The surface that the binder covers is part helix and part strand, with several positively charged side chains alongside a tryptophan and a leucine that offer nonpolar contact. It belongs to an HTH domain-containing protein from Eubacteriales, and the sequence used here may represent only one domain of that protein. The binder is a nanobody (VHH). All structures and outcomes are computed rather than measured, with each effect judged by comparing the scores of predicted interfaces.

Target sequence: MTICRWFWMWQTADELLAGVEHTETKAEQAEKLILDLLADGKQMLSADIDKAAAQRGISARTVRTAKQSLGNKLISERSGTQWLLSLKTE

Starting nanobody: QVQLVESGGGLVQPGGRLRLSCAASGFDFDDYDMQWYRQSPGTERELVAAINLDLGATDYGDSVKGRFTISRDNAKTTVYLEMNSLKPEDTATYYCSAVTAGEDYWGRGTQVTVSS

Here is the predicted structure of the unmutated complex.
């Protein structure tokens, strides 16, 4: 007699964790995108970074989390009424 | 029904202090950069202070640098302006502003008067 509890127990915790560990999060994708966009001393409007991420299916909230995670690697400067982002130089 | 409501203005002597508040409602506060502008009669509005949503980076007008401090409290959906060492030249209507890529919102202003 097969019991319903066995249906979900054939997936071990190791298999689920391995799958999660191999899957890049949207936040990790956003961090890579930001670093790529700002490579080689580039400076970009914060809104244009959000737009580029949206085109790749990455939400503005996820991008905000990624910007905050990059934190001290980023410089934020005001230009006119807008904010520019760049990477810190050594 | 976007609202930005400034408060904390008033009459103060030179060298005094004031703290302005701007309570925001009707929009997702976390998605907006916040700013304070001021205007005296016969002049253009000028930036006083700005704080961005990304990193909380700040910018100040040259005439207020070192005397004013902008901050935001996302839990209270409120932006503040701490004003120290006030001068008669700081007399103006102070406006709160919320900015995103597509929209600017403005409060009705609060009067600050610095006079003996």
């Amino acid at each position: 007699m097969t019991i319903c509890r066995w249906f979900w127990m054939w997936q071990t915790a190791d298999e689920l964790l391995a799958g999660v560990e191999h899957t890049e999060t949207k936040a990790e994708q956003a961090e890579k995108l930001i670093l790529d966009l700002l490579a080689d001393g580039k400076q970009m409007l914060s809104a244009d970074i959000d737009k580029a991420a949206a085109q790749r299916g990455i939400s503005a909230r996820t991008v905000r989390t990624a910007k905050q995670s990059l934190g001290n690697k980023l410089i934020s400067e005001r230009s006119g009424t807008q904010w520019l982002l760049s990477l810190k130089t050594e | 029904q976007v609202q930005l409501v400034e408060s904390g203005g008033g009459l103060v002597q030179p060298g005094g202090r004031l703290r302005l508040s701007c309570a925001a409602s009707g929009f997702d506060f976390d998605d907006y950069d916040m700013q304070w502008y001021r205007q005296s009669p016969g002049t253009e509005r000028e930036l006083v202070a700005a704080i961005n949503l990304d990193l909380g980076a700040t910018d100040y007008g040259d005439s207020v640098k070192g005397r004013f401090t902008i901050s935001r409290d996302n839990a209270k959906t409120t932006v503040y302006l701490e004003m120290n060492s006030l001068k008669p030249e700081d007399t103006a209507t102070y406006y709160c502003s919320a900015v995103t890529a597509g929209e600017d919102y403005w409060g009705r202003g609060t009067q600050v008067t610095v006079s003996s």

Residues are numbered sequentially along each chain, without an antibody numbering scheme, and belong to the nanobody unless marked as the target's. In the starting model, D28 and D31 of CDR1 form salt bridges with target R61 and R64, respectively. CDR2 spans the helical and strand portions of the site, with D54 against target K67, L55 against target L74, and N52 and A57 against target S76 and W83. Q35, L47, A50 and D59 gather around target R78. Each step is made on the current lead, the best design so far, and is compared with it.

Step 1 introduces D33I in CDR1, and the design ranks far lower. The aspartate only grazes target W83, yet with isoleucine in its place the nanobody cannot be placed on the target with confidence. So faint a contact does not explain the loss, although the position may need a polar side chain. The starting design remains the current lead.

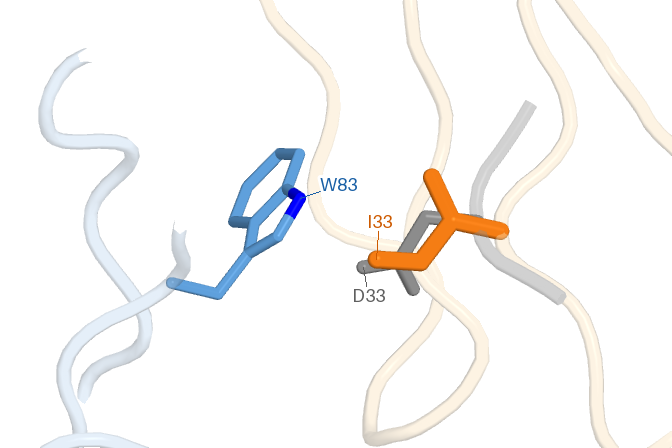
D33I is shown near target W83, with the old side chain in gray, the new one in orange and the target in blue. In every panel, a dashed line is a polar contact in that particular model; the text goes by what most predictions agree on, which may be fewer bonds.

In step 2, D31Q and D33M together are predicted to destabilize the complex severely. Glutamine removes the charge that D31 pairs with target R64, and methionine puts a nonpolar chain at position 33, next to target W83. No reliable binding arrangement emerges. The two effects cannot be separated, and both substitutions are dropped.

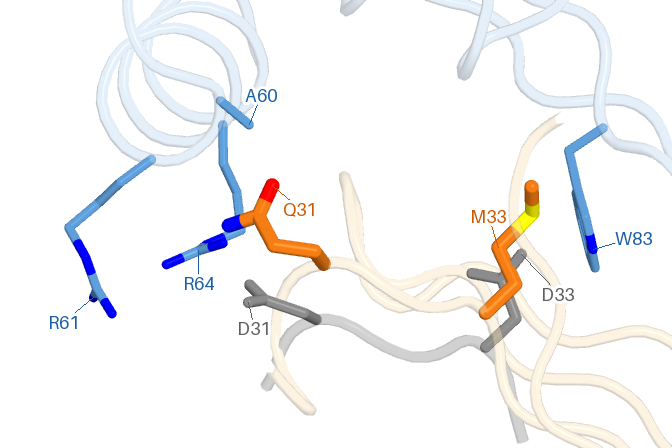
D31Q and D33M are shown with target A60, R61, R64 and W83.

Step 3 tests D28G in CDR1, which leaves the ranking about the same. The salt bridge to target R61 disappears and glycine makes no lasting contact, while L55 gains packing against target K67. Either this salt bridge contributes little, as is common for ion pairs exposed to water, or the new packing offsets its loss. D28 is retained.

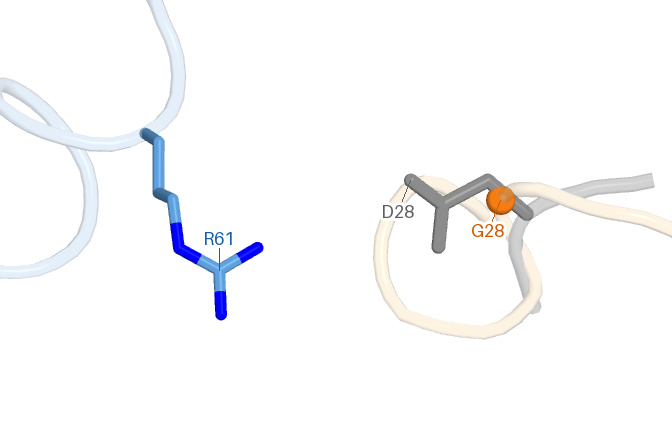
D28G is shown with target R61.

With A101G in step 4, the design is expected to bind about as strongly as the current lead. Neither alanine nor glycine at this CDR3 position is in consistent contact with the target, which fits the lack of an effect from removing a methyl group. The substitution is not carried forward.

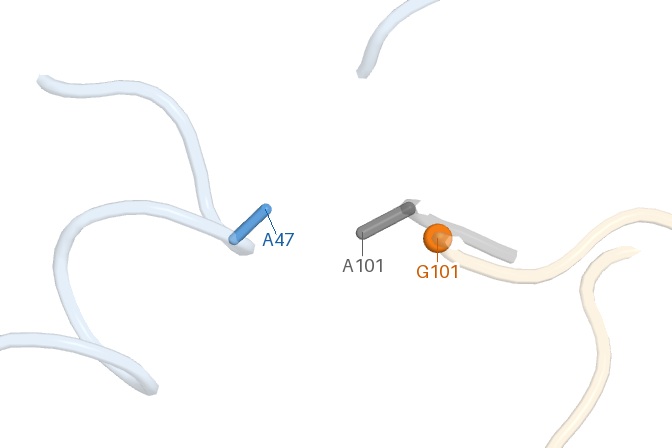
A101G is shown with target A47.

Step 5 makes the CDR2 substitution G56Y, and the design ranks higher. Glycine has no persistent contact here, whereas tyrosine brushes Q68 in a target helix. That light touch is an incomplete explanation. The ring may cover a little more surface, or replacing a flexible glycine may help the loop hold its shape. The Y56 design becomes the current lead.

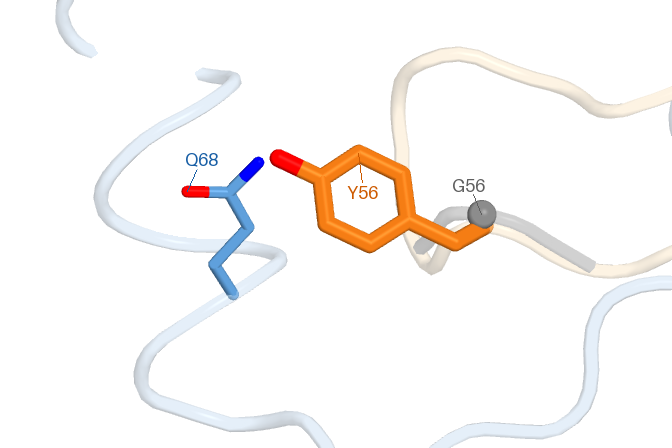
G56Y is shown with target Q68.

T58D, in step 6, is markedly inferior by the score. Threonine and aspartate at this CDR2 position both lie at the fringe of target W83, and the only change elsewhere is added packing of L55 against target K67. The contacts do not account for the result. One possibility is that a second negative charge directly beside D59 is unfavorable. T58 stays.

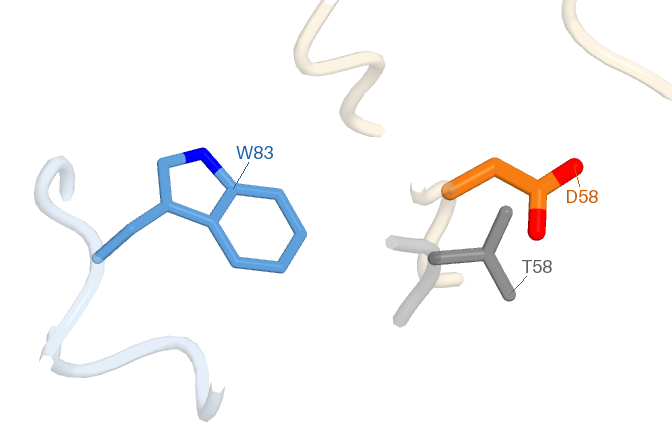
T58D is shown with target W83.

Step 7 combines I51F and D54Q in CDR2, giving what is expected to be a much weaker binder. In the current lead, I51 scarcely meets target W83, but D54 is closely engaged: it hydrogen bonds to target S46, lies against target K67 in a salt bridge, and makes a backbone hydrogen bond to target Q68. The variant has no dependable placement on the target. Losing the carboxylate is a plausible cause, but the bulkier phenylalanine could also distort the base of the loop. Neither substitution is kept.

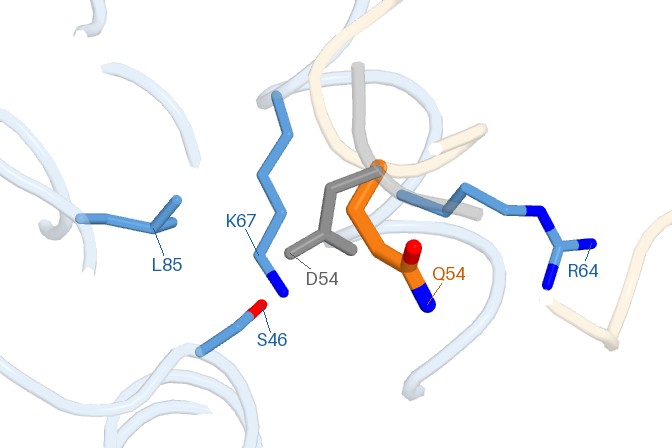
D54Q is shown with target S46, R64, K67 and L85.

In step 8, L55W ranks far lower than the current lead. This CDR2 leucine rests on target L74 and S76 in the strand portion of the site, and with tryptophan the modelled arrangement of the complex becomes uncertain. The indole ring is probably a poor fit for a space that suits a smaller aliphatic side chain. Leucine is retained.

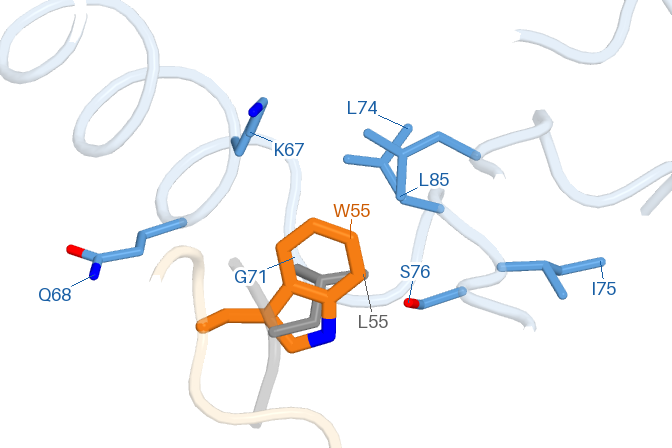
L55W is shown among target residues including K67, L74, S76 and L85.

Step 9 introduces D33N, which is predicted to stabilize the complex. Where aspartate only skims target W83, asparagine packs against the ring and hydrogen bonds to the backbone of T81 in a target loop. The amide is similar in size to the carboxylate but is neutral and can donate a hydrogen bond, which may suit a site between an aromatic ring and exposed backbone.

Other contacts shift as well. D59 gains a salt bridge with target R78, and V99 of CDR3 settles against target T81. Meanwhile, D28 loses its salt bridge with target R61, and the Q35 hydrogen bond and A50 packing at target R78 disappear. The benefit may therefore reflect a wider adjustment of the interface. N33 joins Y56 in the current lead.

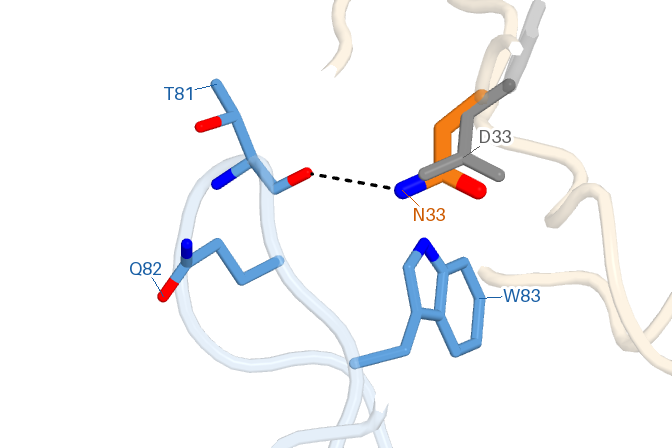
D33N is shown with target T81, Q82 and W83.

A57P follows in step 10 and is greatly inferior by the score. The CDR2 alanine sits against target W83, whereas the proline variant yields no trustworthy model of the complex. Proline restricts the backbone and removes its amide hydrogen, so it may be incompatible with the local shape of CDR2. It is discarded.

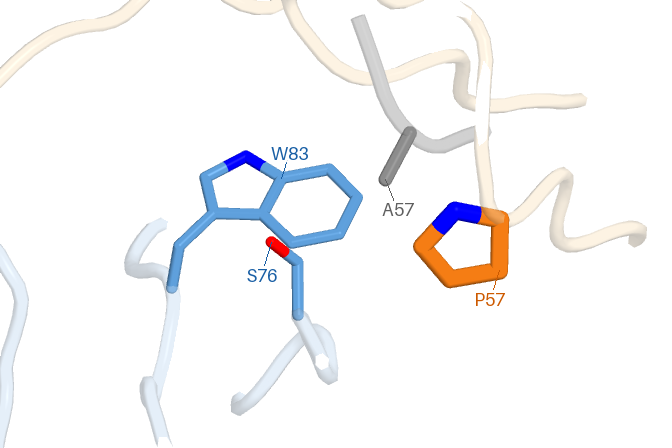
A57P is shown with target S76 and W83.

Step 11 makes N33I, and a much weaker binder is expected. Isoleucine still packs against target W83, but the hydrogen bond to the target T81 backbone is gone. Together with step 1, this suggests that nonpolar contact with the tryptophan is not enough, and that a branched hydrophobic side chain fits here less well than a small polar one. The current lead keeps N33.

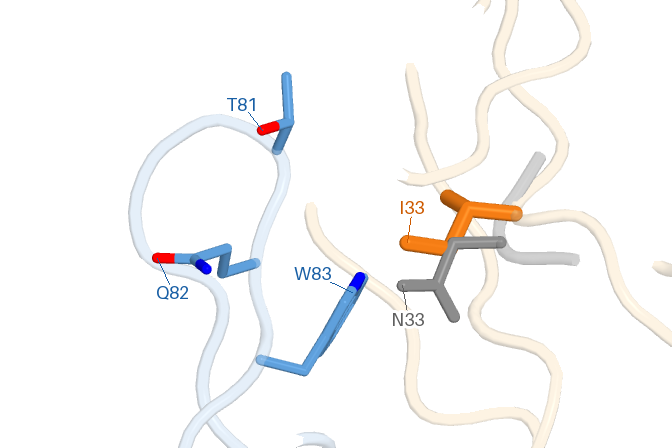
N33I is shown with target T81, Q82 and W83.

In step 12, A57V is roughly equivalent by the score. Valine preserves the packing against target W83 and also reaches target S76. The position thus appears to have room for a slightly larger side chain, with no evident benefit, which supports a backbone explanation for the proline result. Alanine remains in place.

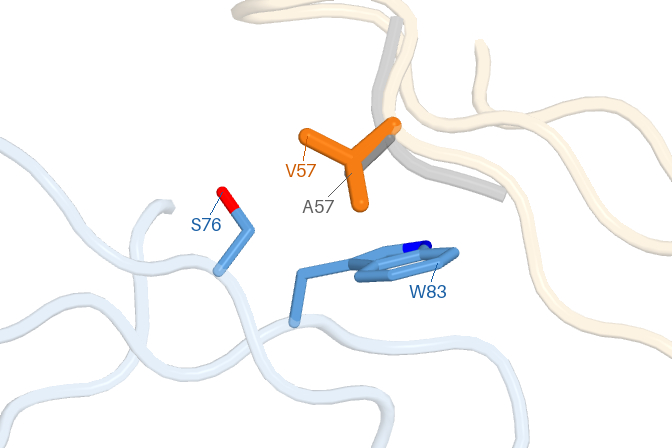
A57V is shown with target S76 and W83.

The T58L variant of step 13 ranks lower. Leucine, like threonine, makes only marginal contact with target W83, and the differences appear elsewhere. The N33 hydrogen bond and V99 packing at target T81 are lost, as is the salt bridge from D59 to target R78. In exchange, D28 pairs again with target R61, while Y37 hydrogen bonds to target R78 and A50 packs against it. Since both aspartate and leucine are unfavorable, T58 may act indirectly by supporting the local structure, and it is kept.

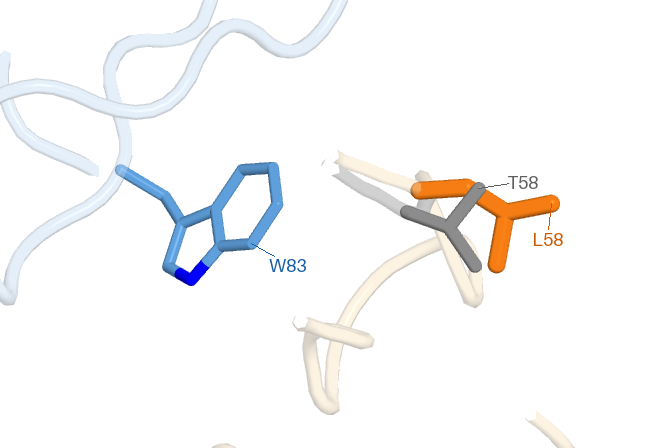
T58L is shown with target W83.

Step 14 tests D54S, which is predicted to destabilize the complex substantially. Serine keeps the packing against target K67 and the backbone hydrogen bond to target Q68, but loses the salt bridge to that lysine and the hydrogen bond to target S46. The contacts of N33 and V99 with target T81 also lapse. This single substitution suggests that the carboxylate matters in this basic patch, in agreement with the glutamine variant of step 7. D54 is retained.

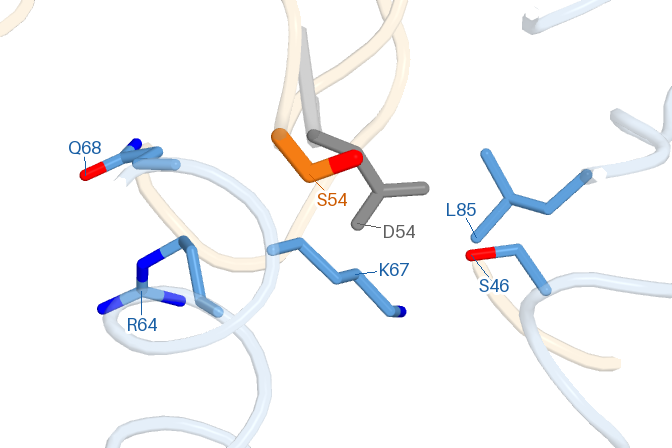
D54S is shown with target S46, R64, K67, Q68 and L85.

With L55P in step 15, the design ranks much lower. Proline still lies against target L74, but the neighboring D54 loses its backbone hydrogen bond to target Q68, which points to a change in loop geometry. Given the tryptophan result as well, position 55 seems to need a nonpolar side chain of moderate size that leaves the backbone unconstrained. The current lead is unchanged.

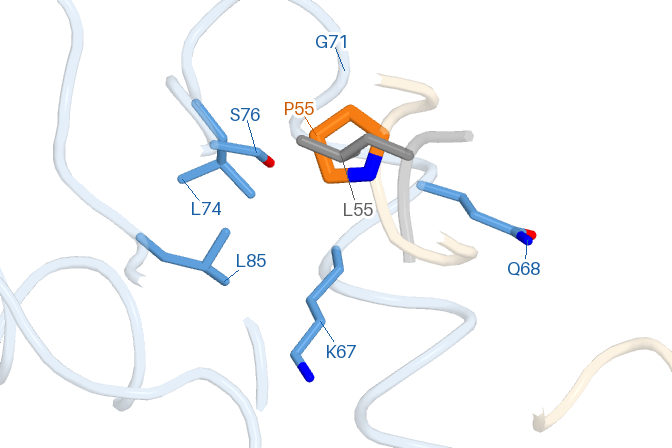
L55P is shown among target residues including K67, Q68, L74 and S76.

Step 16 pairs L53I with Y56A, and the result is inferior by the score. Isoleucine, like leucine, only grazes target R64 and Q68, while alanine gives up the light contact of tyrosine with target Q68. Two hydrogen bonds are also lost, from N33 to the target T81 backbone and from the D54 backbone to target Q68. A cost for removing tyrosine would agree with step 5, but the contribution of L53I is not isolated. The pair is set aside.

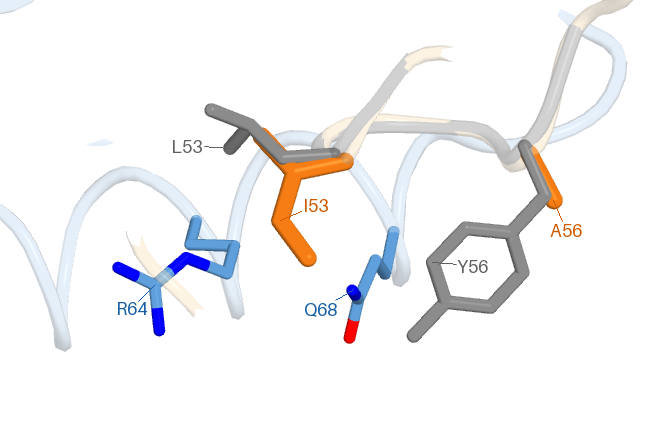
L53I and Y56A are shown with target R64 and Q68.

Step 17 pairs N52E with L53K, and the result is expected to be a stronger binder. Glutamate keeps the hydrogen bond to target S76 and the packing against target W83. Lysine replaces a lightly engaged leucine and forms a salt bridge with target D50, although it also lies near the like charges of target R64 and K67. D54 gains packing and a salt bridge with target R64, but comes close to the negative target D50 and loses its hydrogen bond to target S46. The hydrogen bond from N33 to target T81 is lost too.

The adjacent K53 and D54 may form a network of alternating charges with the target in which attraction outweighs repulsion. Neither substitution is tested alone, however, so the gain belongs to the pair, and both are carried forward.

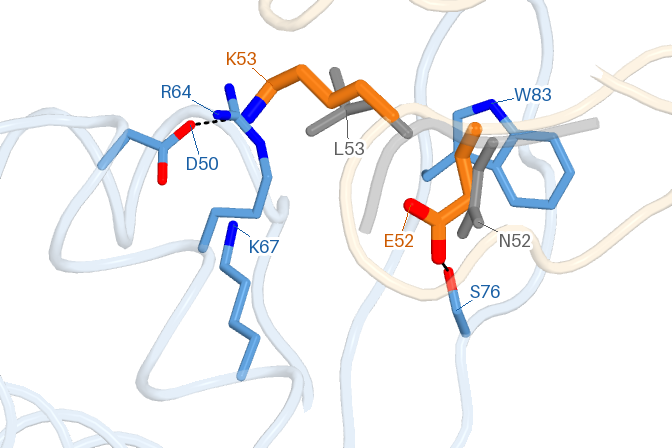
N52E and L53K are shown with target D50, R64, K67, S76 and W83.

The best design overall carries D33N, N52E, L53K and G56Y. It ranks far higher than the starting nanobody, and its interface is predicted with confidence.

Final nanobody: QVQLVESGGGLVQPGGRLRLSCAASGFDFDDYNMQWYRQSPGTERELVAAIEKDLYATDYGDSVKGRFTISRDNAKTTVYLEMNSLKPEDTATYYCSAVTAGEDYWGRGTQVTVSS

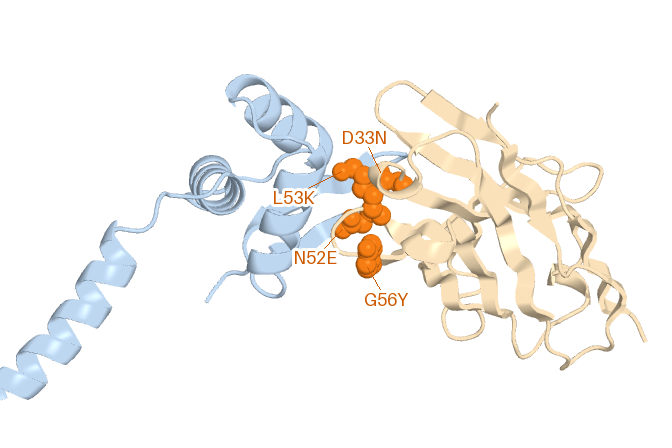
The whole final complex is shown with the target in pale blue, the nanobody in pale orange and the side chains that differ from the start as orange spheres.

For this target, the predictions favor an interface carried mainly by CDR2, with charges matched to the helical surface and compact side chains against the strands. On the helical side, they favor aspartate at position 54, paired with target R64 and K67, and tyrosine at 56 near target Q68. Lysine at 53, facing target D50, is favored in combination with glutamate at 52, facing target S76 and W83. On the strand side, the preferences are leucine at 55 against target L74, alanine or valine at 57 against target W83, and a small neutral amide at CDR1 position 33 beside the same tryptophan. That asparagine keeps its packing in the final model even without its hydrogen bond. D30 and D31 at target R64, and L47 and D59 at target R78, complete the modelled interface, though none is tested individually.

The salt bridge from position 28 appears dispensable, and position 101 accepts alanine or glycine equally. The predictions argue against isoleucine at 33, removing the charge at 54, tryptophan at 55, and proline at 55 or 57. They also favor threonine over aspartate or leucine at 58, even though that residue hardly contacts the target.